# Substitutions in a minibinder for a Chloroflexota MPN domain protein

The starting design was an 80-residue minibinder that sat with its first and third helices against an MPN domain-containing protein from Chloroflexota.

Starting binder: MIKIETEEDFALALQYARQGTPPDDEKLFRRKIEGIIKAYAKGLRAAGASEDEVKRKVEKAKKFVELYFKINEGRYSLNQ

Target: MVAEAFVVRIPRTMYSEMVAHVTAGYPNEACGLLASKDGRVVKNYPTPNAAEHPDDFSEISPQDLLRIANDIDTYDGEMFAYYHSHPRSEAYPSARDIEWARRNGLYYIIFSLQYHPEPPYARVFSIQADGSVSEGKLELTD

The predicted pose of the binder on its target:
Amino acid sequence: MVAEAFVVRIPRTMYSEMVAHVTAGYPNEACGLLASKDGRVVKNYPTPNAAEHPDDFSEISPQDLLRIANDIDTYDGEMFAYYHSHPRSEAYPSARDIEWARRNGLYYIIFSLQYHPEPPYARVFSIQADGSVSEGKLELTD
Amino acid sequence: MIKIETEEDFALALQYARQGTPPDDEKLFRRKIEGIIKAYAKGLRAAGASEDEVKRKVEKAKKFVELYFKINEGRYSLNQ
């Protein structure tokens, strides 16, 4: 049996919001969360980057995480994906990104701004508990 | 002692503890979190919460700390 690439579907307007958010953060890393309900991505939570060194780390503050978790609870949603940007490198997870993502079970979306001011591009990954990386396909929906 | 009576108070205390702790000193940060949880239990009792309510809210706060570390902790585990 051949393993098929998984697909992550994101509303086009939501993707545009994510692009704007990560572009505005350049030259720092930007980050945020996506939530789903009933198998569909329903909300984008762009966040300020709370890292002490935001040029090569991303971090969601406790207050922003509380706000997001409580908001997701209001519509019985689930956290779905974490996204962040690489200001100077390709859209592939670093060893640090892999160690991080393998523990939280979210889909992992990476934007690259390495060709800034050209528009960023994104790739999506599923990272398993053993650290194995599977790349999926991003589909934009209307 | 800082009054911690709500989830918002708890998250703010956690944020201050993060900001006041060197990024590579996870052990110190975890020790501060233990103190914040104790202060939250005390604040809840001072605000009139029953012991059942204190237990429930402290358990929820501990789960929130787990979520925070799951989302952010990977940044520090590679330093060990």

All structures and binding outcomes described here were predicted by computation, and none was measured.

The site centred on a target helix bearing Pro62, Gln63, Leu65 and Leu66. From the binder's helix 1, Glu7, Ala11, Leu12, Leu14 and Gln15 lay along this surface, with Gln15 hydrogen-bonded to target Gln63. From helix 3, Phe64, Leu67, Tyr68 and Ile71 covered target Leu65 and nearby residues, including Met79, while Lys70 rested against target Asn104. Binder Tyr68 hydrogen-bonded to target Glu59, and binder Asn72 to the backbone of target Ile60. In the loop beyond, binder Arg75, Tyr76 and Leu78 reached target Ser58, Glu59, Arg96, Glu99 and Trp100.

Each step made one or more substitutions in the running best and was compared with it.

## 1. K70R

K70R left the modelled interface essentially unchanged, and the starting design remained the running best. In helix 3, arginine lay against target Asn104 as lysine had. Both side chains are long, flexible and positively charged, which probably made them interchangeable beside this polar loop.

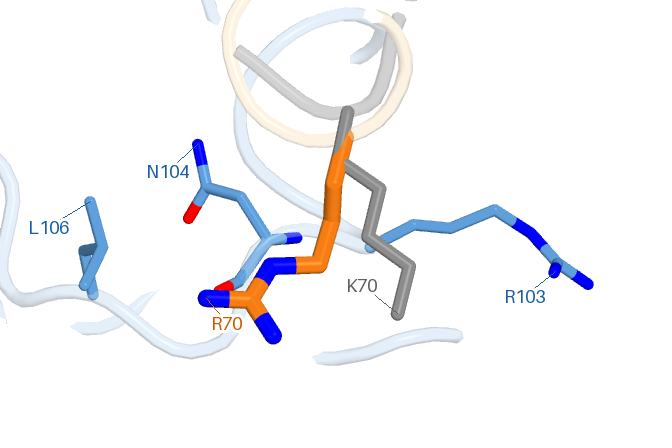
K70R is shown near target Arg103, Asn104 and Leu106, with the old side chain gray, the new one orange and target residues blue. Throughout, dashed lines are the polar contacts of just the one model drawn; the discussion ignores those that don't recur across predictions.

## 2. Q15A

With Q15A, the modelled interface improved, giving a new running best. Gln15, in helix 1, had contacted target Pro62 and hydrogen-bonded to target Gln63. Alanine kept only the Pro62 contact, but binder Ala11 now reached that proline too. The smaller side chain may have let the helix settle against the proline ring, outweighing a hydrogen bond for which water could readily compete.

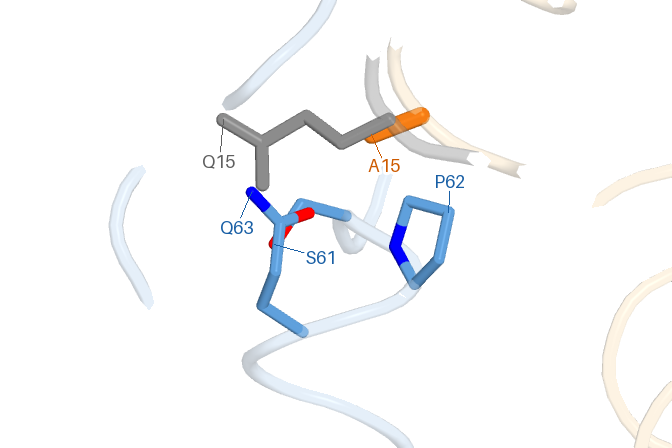
Q15A is shown with target Ser61, Pro62 and Gln63.

## 3. E7P/I71V/N72D

The modelled interface deteriorated sharply with E7P/I71V/N72D, and the variant could not be placed reliably on the target. Binder Glu7 had contacted target Leu66, Ile71 had covered target Ile60 and Leu65, and Asn72 had hydrogen-bonded to the Ile60 backbone. Proline can disturb a helix, valine shortens a hydrophobic contact, and aspartate adds charge near target Glu59. This step alone could not separate those effects.

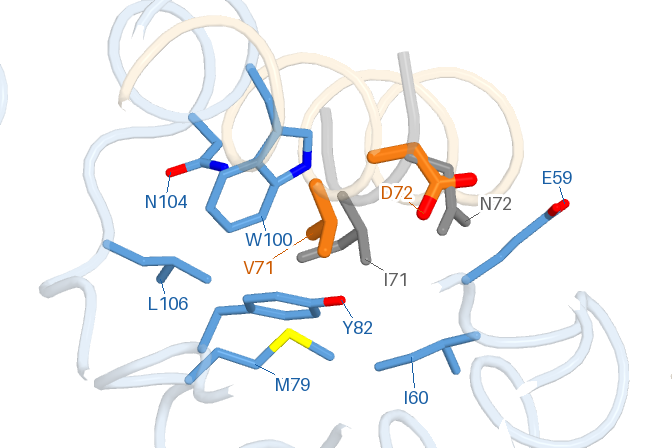
I71V and N72D are overlaid on the earlier pose, near target Glu59, Ile60, Met79, Tyr82 and Trp100.

## 4. N72D

N72D by itself caused a large deterioration of the modelled interface and left the binding pose uncertain. Asn72, in helix 3, had lain against target Glu59 while bonding to the backbone of target Ile60. Aspartate has nearly the same shape, but lacks the amide's hydrogen-bond donor and would probably repel Glu59. This substitution was enough to account for the previous result, leaving the effects of E7P and I71V unknown.

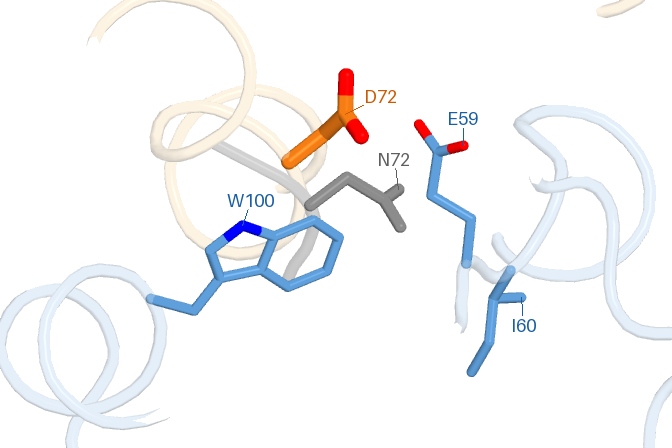
N72D is shown with target Glu59, Ile60 and Trp100.

## 5. E8A

After E8A the modelled interface deteriorated, so Glu8 was retained. This helix 1 position only grazed target Leu66, whether it held glutamate or alanine. The contacts did not explain the loss.

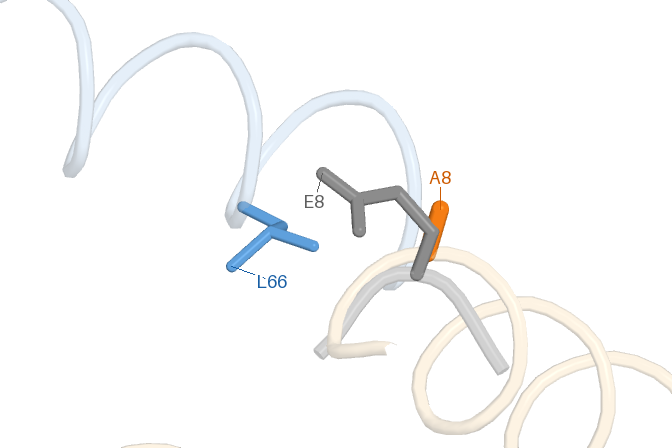
E8A is shown beside target Leu66.

## 6. E7Y/L12I/L67G

E7Y/L12I/L67G produced a severe deterioration in the modelled interface, with no dependable pose. In helix 1, Glu7 had rested on target Leu66 and Leu12 had just brushed target Gln63. In helix 3, Leu67 had covered target Leu65 and Met79. Glycine would remove that hydrophobic cover and could loosen the helix, making it a plausible cause, although it was not tested alone.

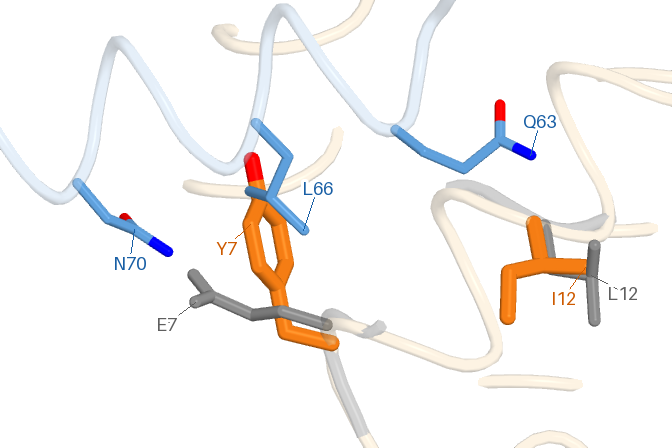
L12I and E7Y are overlaid on the earlier pose, near target Gln63, Leu66 and Asn70.

## 7. L14I

The modelled interface deteriorated with L14I, which was not kept. Isoleucine preserved the helix 1 contact with target Pro62, but the backbone of binder Lys70 lost its hydrogen bond to target Asn104. Branching closer to the backbone may have altered the fit at the proline enough to disturb helix 3.

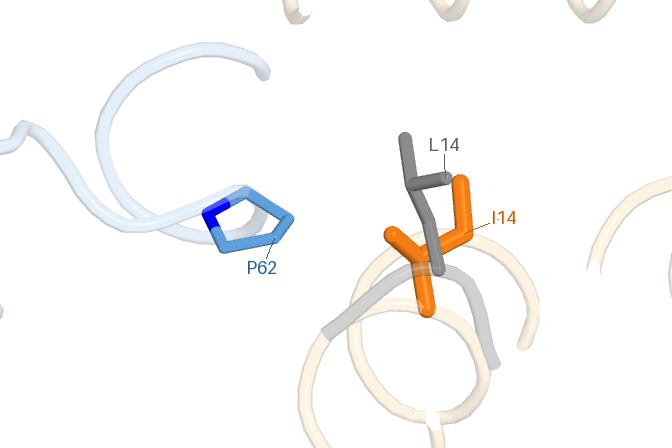
L14I is shown beside target Pro62.

## 8. L14M/F64W/K70E

Combining L14M/F64W/K70E made the modelled interface deteriorate greatly, and no trustworthy placement emerged. Binder Leu14 had touched target Pro62, Phe64 had spanned target Pro62, Leu65 and Leu66, and Lys70 had contacted target Asn104. Tryptophan may have crowded the central hydrophobic patch, but the altered shape at position 14 or the reversed charge at position 70 could also have contributed.

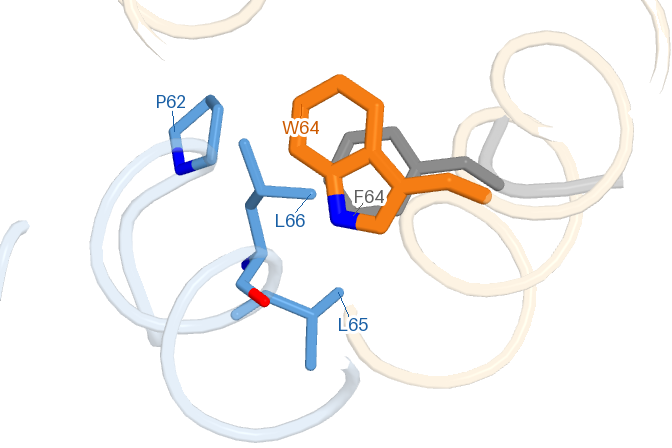
F64W is shown with target Pro62, Leu65 and Leu66.

## 9. E73L

E73L improved the modelled interface by a large margin and was carried forward alongside Q15A. Glu73, in helix 3, had formed a salt bridge with target Arg103, whereas leucine made no persistent contact with the target. Nearby, binder Arg75 left target Phe57 and gained a hydrogen bond to target Tyr108.

These changes did not fully explain the gain. The salt bridge was evidently dispensable, and removing it may have let the end of the helix and the following loop sit more favorably.

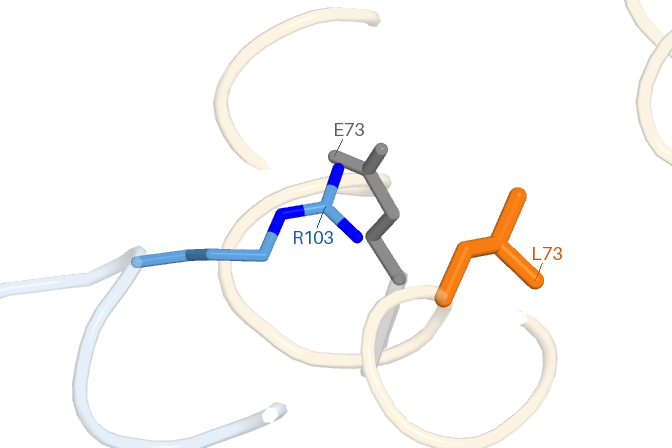
E73L is shown beside target Arg103.

## 10. R18L

With R18L, the modelled interface deteriorated markedly. In the running best, Arg18 of helix 1 formed a salt bridge with target Glu59, while leucine contacted target Pro62 instead. Binder Arg75 moved from target Trp100 and Tyr108 to Glu59, binder Tyr76 lost target Phe57, and binder Leu73 gained Trp100. The new hydrophobic contacts apparently could not make up for the lost charge pair and the rearranged loop.

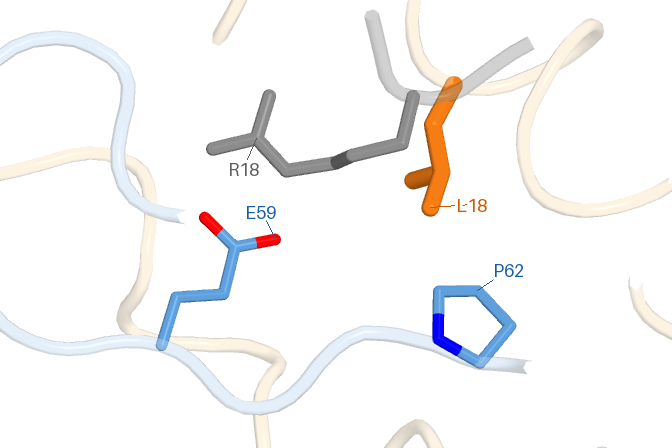
R18L is shown with target Glu59 and Pro62.

## 11. P23R/K70H/N72V

P23R/K70H/N72V led to a deterioration of the modelled interface. In a binder loop, Pro23 had skimmed target Glu52; arginine instead met target Phe57 and came near the like charge of target Arg96. Binder His70 stayed against target Asn104 and hydrogen-bonded to the backbone of target Arg103 and Asn104.

Binder Val72 still touched target Glu59 but lost the hydrogen bond to target Ile60, and binder Ile71 lost target Ile60 and Tyr82. Repulsion and the missing bond were both plausible costs, though neither was isolated.

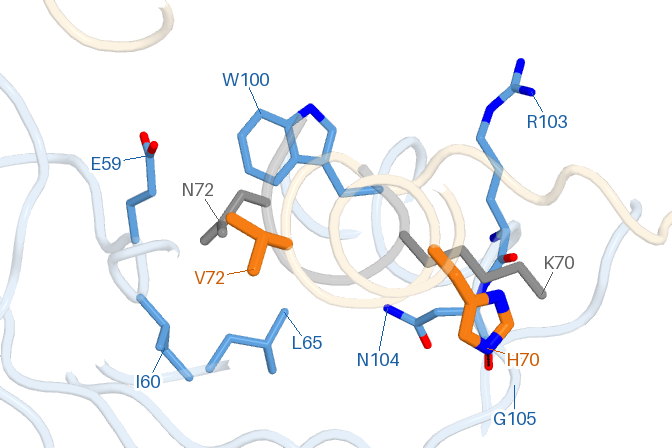
K70H and N72V are shown near target Glu59, Ile60, Trp100, Arg103 and Asn104.

## 12. A15M/Y68A/N72A

The modelled interface deteriorated steeply under A15M/Y68A/N72A, and the binder's position became uncertain. Binder Tyr68 had hydrogen-bonded to target Glu59 and covered target Pro62 and Leu65, while binder Asn72 had bonded to target Ile60. Alanines could supply neither side-chain bond, and methionine restored bulk where Ala15 had met Pro62. Any of these changes may have contributed.

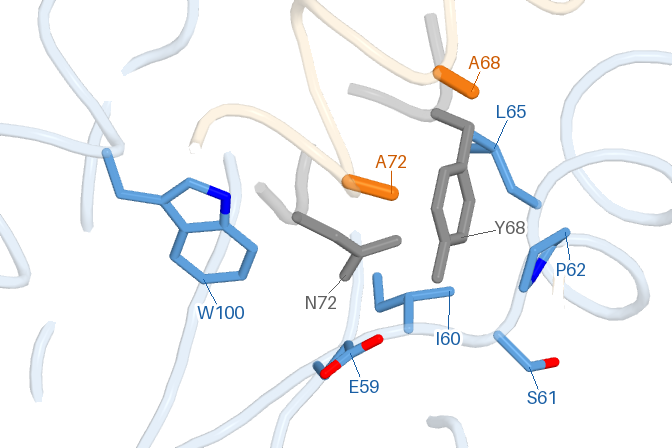
N72A and Y68A are shown near target Glu59, Ile60, Pro62 and Leu65.

## 13. L14R

L14R brought a large deterioration in the modelled interface, leaving no reliable pose. Leu14 had provided a compact nonpolar contact from helix 1 to target Pro62. Arginine is longer and charged, and the proline ring offers nothing to pair with that charge, so both shape and polarity were probably unsuitable.

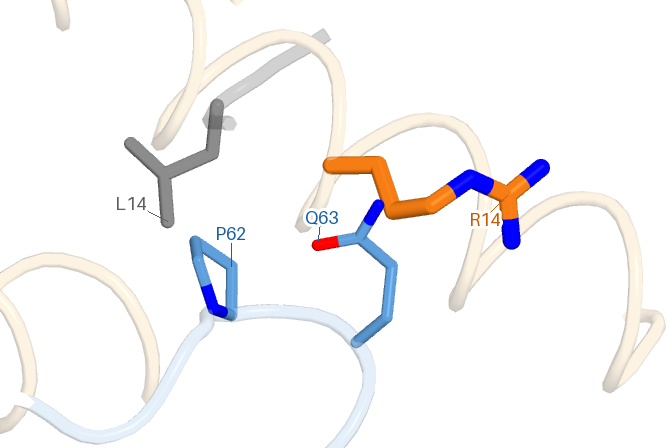
L14R is overlaid on the earlier pose, near target Pro62 and Gln63.

## 14. L14Y

Under L14Y the modelled interface also deteriorated greatly, and the pose was again unresolved. Aromatic rings often stack well on proline, but tyrosine may have been too bulky for the space binder Leu14 filled beside target Pro62. Together with the isoleucine and arginine results, this suggested a need for leucine's particular shape.

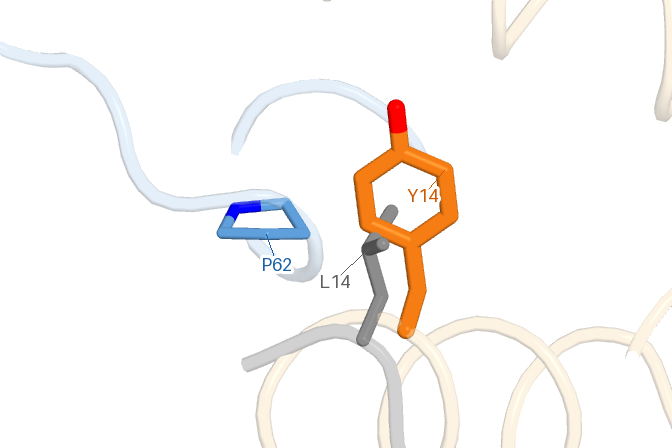
L14Y is shown beside target Pro62.

## 15. R18Y/L67W/Y68F

R18Y/L67W/Y68F resulted in a major deterioration of the modelled interface, without a credible placement on the target. Binder Arg18 and Tyr68 had engaged target Glu59 through a salt bridge and a hydrogen bond, and this variant removed both the charge and the Tyr68 hydroxyl. Tryptophan also added bulk where binder Leu67 had fitted against target Leu65 and Met79. The individual costs could not be resolved.

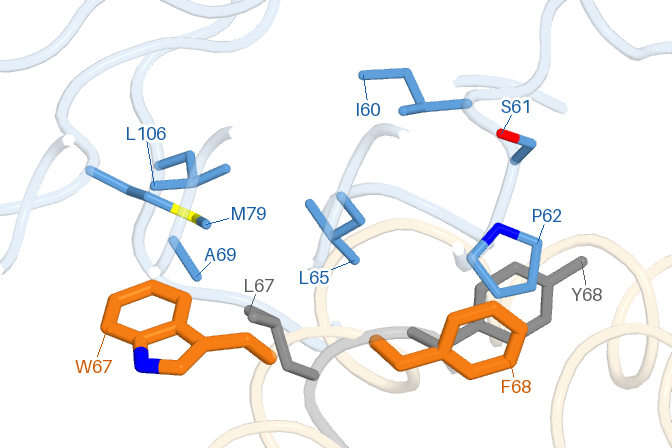
Y68F and L67W are shown near target Ile60, Pro62, Leu65 and Met79.

## 16. I2M/E26L/L73F

With I2M/E26L/L73F the modelled interface improved, and all three substitutions entered the running best. Binder positions 2, in a loop, and 26, in helix 2, had no lasting target contact before or after. Phe73 lightly touched target Glu59 and Trp100, where Leu73 had made no stable contact.

The pose shifted. Binder Lys70 gained a hydrogen bond to the backbone of target Asn104, Ile71 reached target Met79, and Arg75 met target Arg103. Binder Ile71 lost its backbone hydrogen bond to target Trp100, and both it and Asn72 lost packing against target Ile60. The larger ring at position 73 may have prompted the shift, but no substitution could be credited individually.

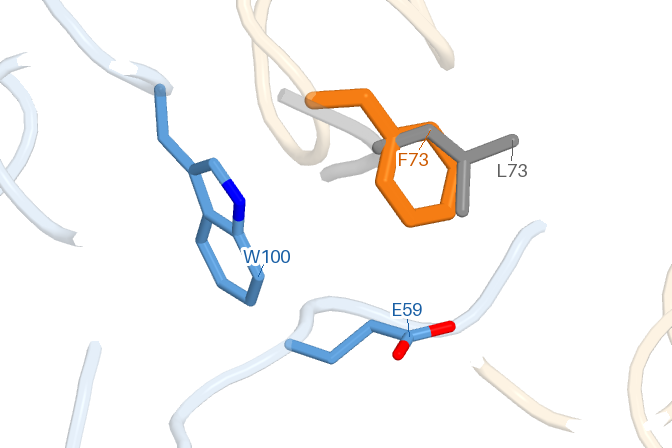
L73F is shown with target Glu59 and Trp100.

## 17. F64L/Y68R/K70I

The modelled interface deteriorated heavily with F64L/Y68R/K70I, and no dependable pose was found. These helix 3 substitutions removed the rings of Phe64 and Tyr68 from target Pro62 and Leu65, along with the lysine side chain bonded to target Asn104. Arginine might in principle pair with target Glu59, but the combination probably sacrificed too much hydrophobic and polar complementarity.

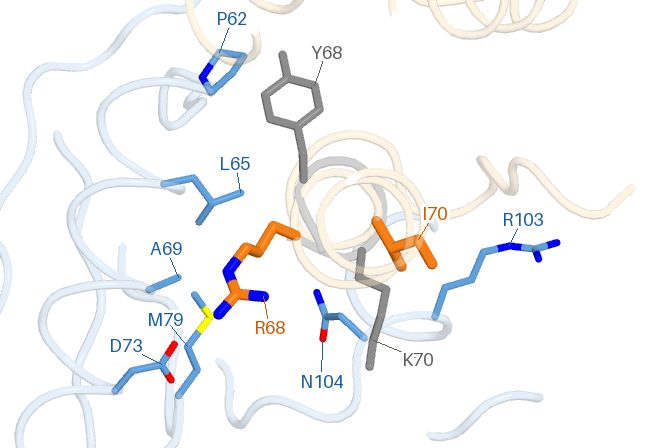
Y68R and K70I are shown near target Pro62, Leu65, Met79, Arg103 and Asn104.

## 18. A11Y/F64M/K70H

A11Y/F64M/K70H caused the modelled interface to deteriorate sharply, leaving the binder's placement in doubt. Binder Ala11 had nestled against target Pro62, Gln63 and Leu66, where tyrosine would probably lack room. Methionine replaced the Phe64 ring over the same target helix, and histidine replaced Lys70 at target Asn104. Histidine had been compatible with a defined pose in step 11, which cast more suspicion on the other two substitutions without establishing a cause.

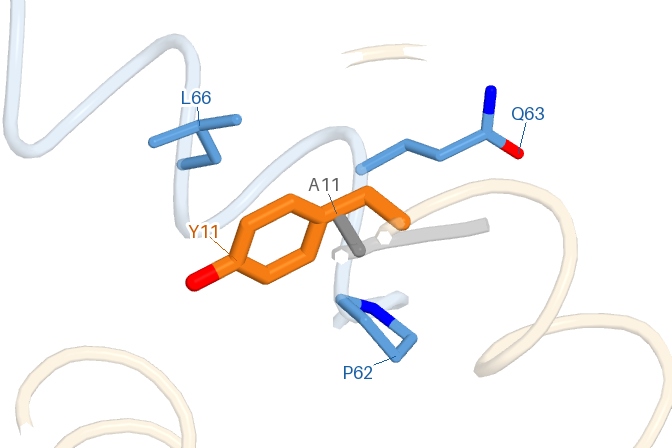
A11Y is shown with target Pro62, Gln63 and Leu66.

## 19. T6S

T6S made no appreciable difference to the modelled interface, and the running best was retained. Neither threonine nor serine at this binder loop position maintained contact with the target, consistent with a neutral exchange of small hydroxyl-bearing side chains.

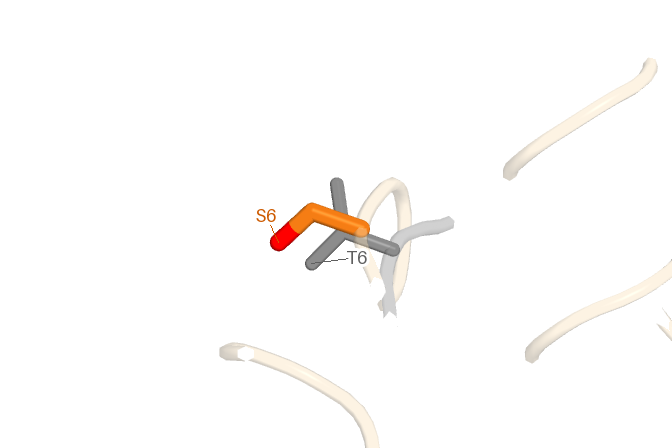
T6S is shown with no target residue close enough to be drawn.

## The final design and what the target favors

The best design came from step 16 and carried I2M/Q15A/E26L/E73F relative to the start. Its modelled interface was greatly improved and was predicted with confidence.

Final binder: MMKIETEEDFALALAYARQGTPPDDLKLFRRKIEGIIKAYAKGLRAAGASEDEVKRKVEKAKKFVELYFKINFGRYSLNQ

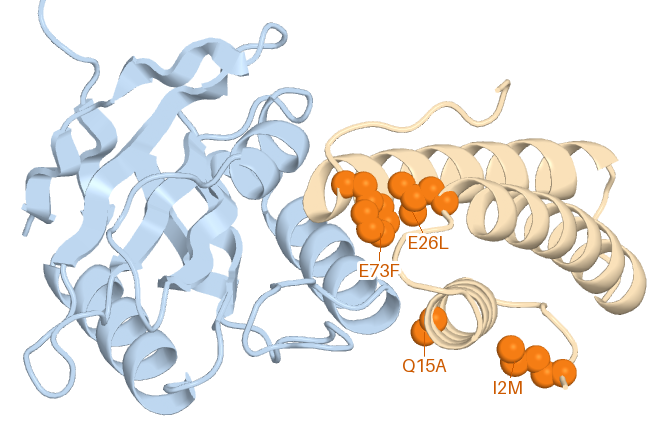
The final complex is shown with the target pale blue, the binder pale orange and side chains that differ from the start as orange spheres.

The predictions favored a close hydrophobic fit around target Pro62, Leu65, Leu66 and Met79. In helix 1, this meant small side chains at positions 11 and 15 and leucine at 14. In helix 3, Phe64, Leu67, Tyr68 and Ile71 covered the patch. Evidence for these four and for Ala11 came only from contacts and combined substitutions.

At the polar edge, the predictions favored a positive Arg18 and the Tyr68 hydroxyl facing target Glu59, and a neutral Asn72 bonding to the backbone of target Ile60. Lysine or arginine suited position 70, beside target Asn104. Hydrophobic residues were favored over glutamate at position 73, even at the expense of a salt bridge.

The predictions argued against a negative charge at position 72, loss of the positive charge at 18, reshaping Leu14 and trimming Glu8 to alanine. Less directly, they disfavored enlarging or stripping away the side chains on the central hydrophobic patch.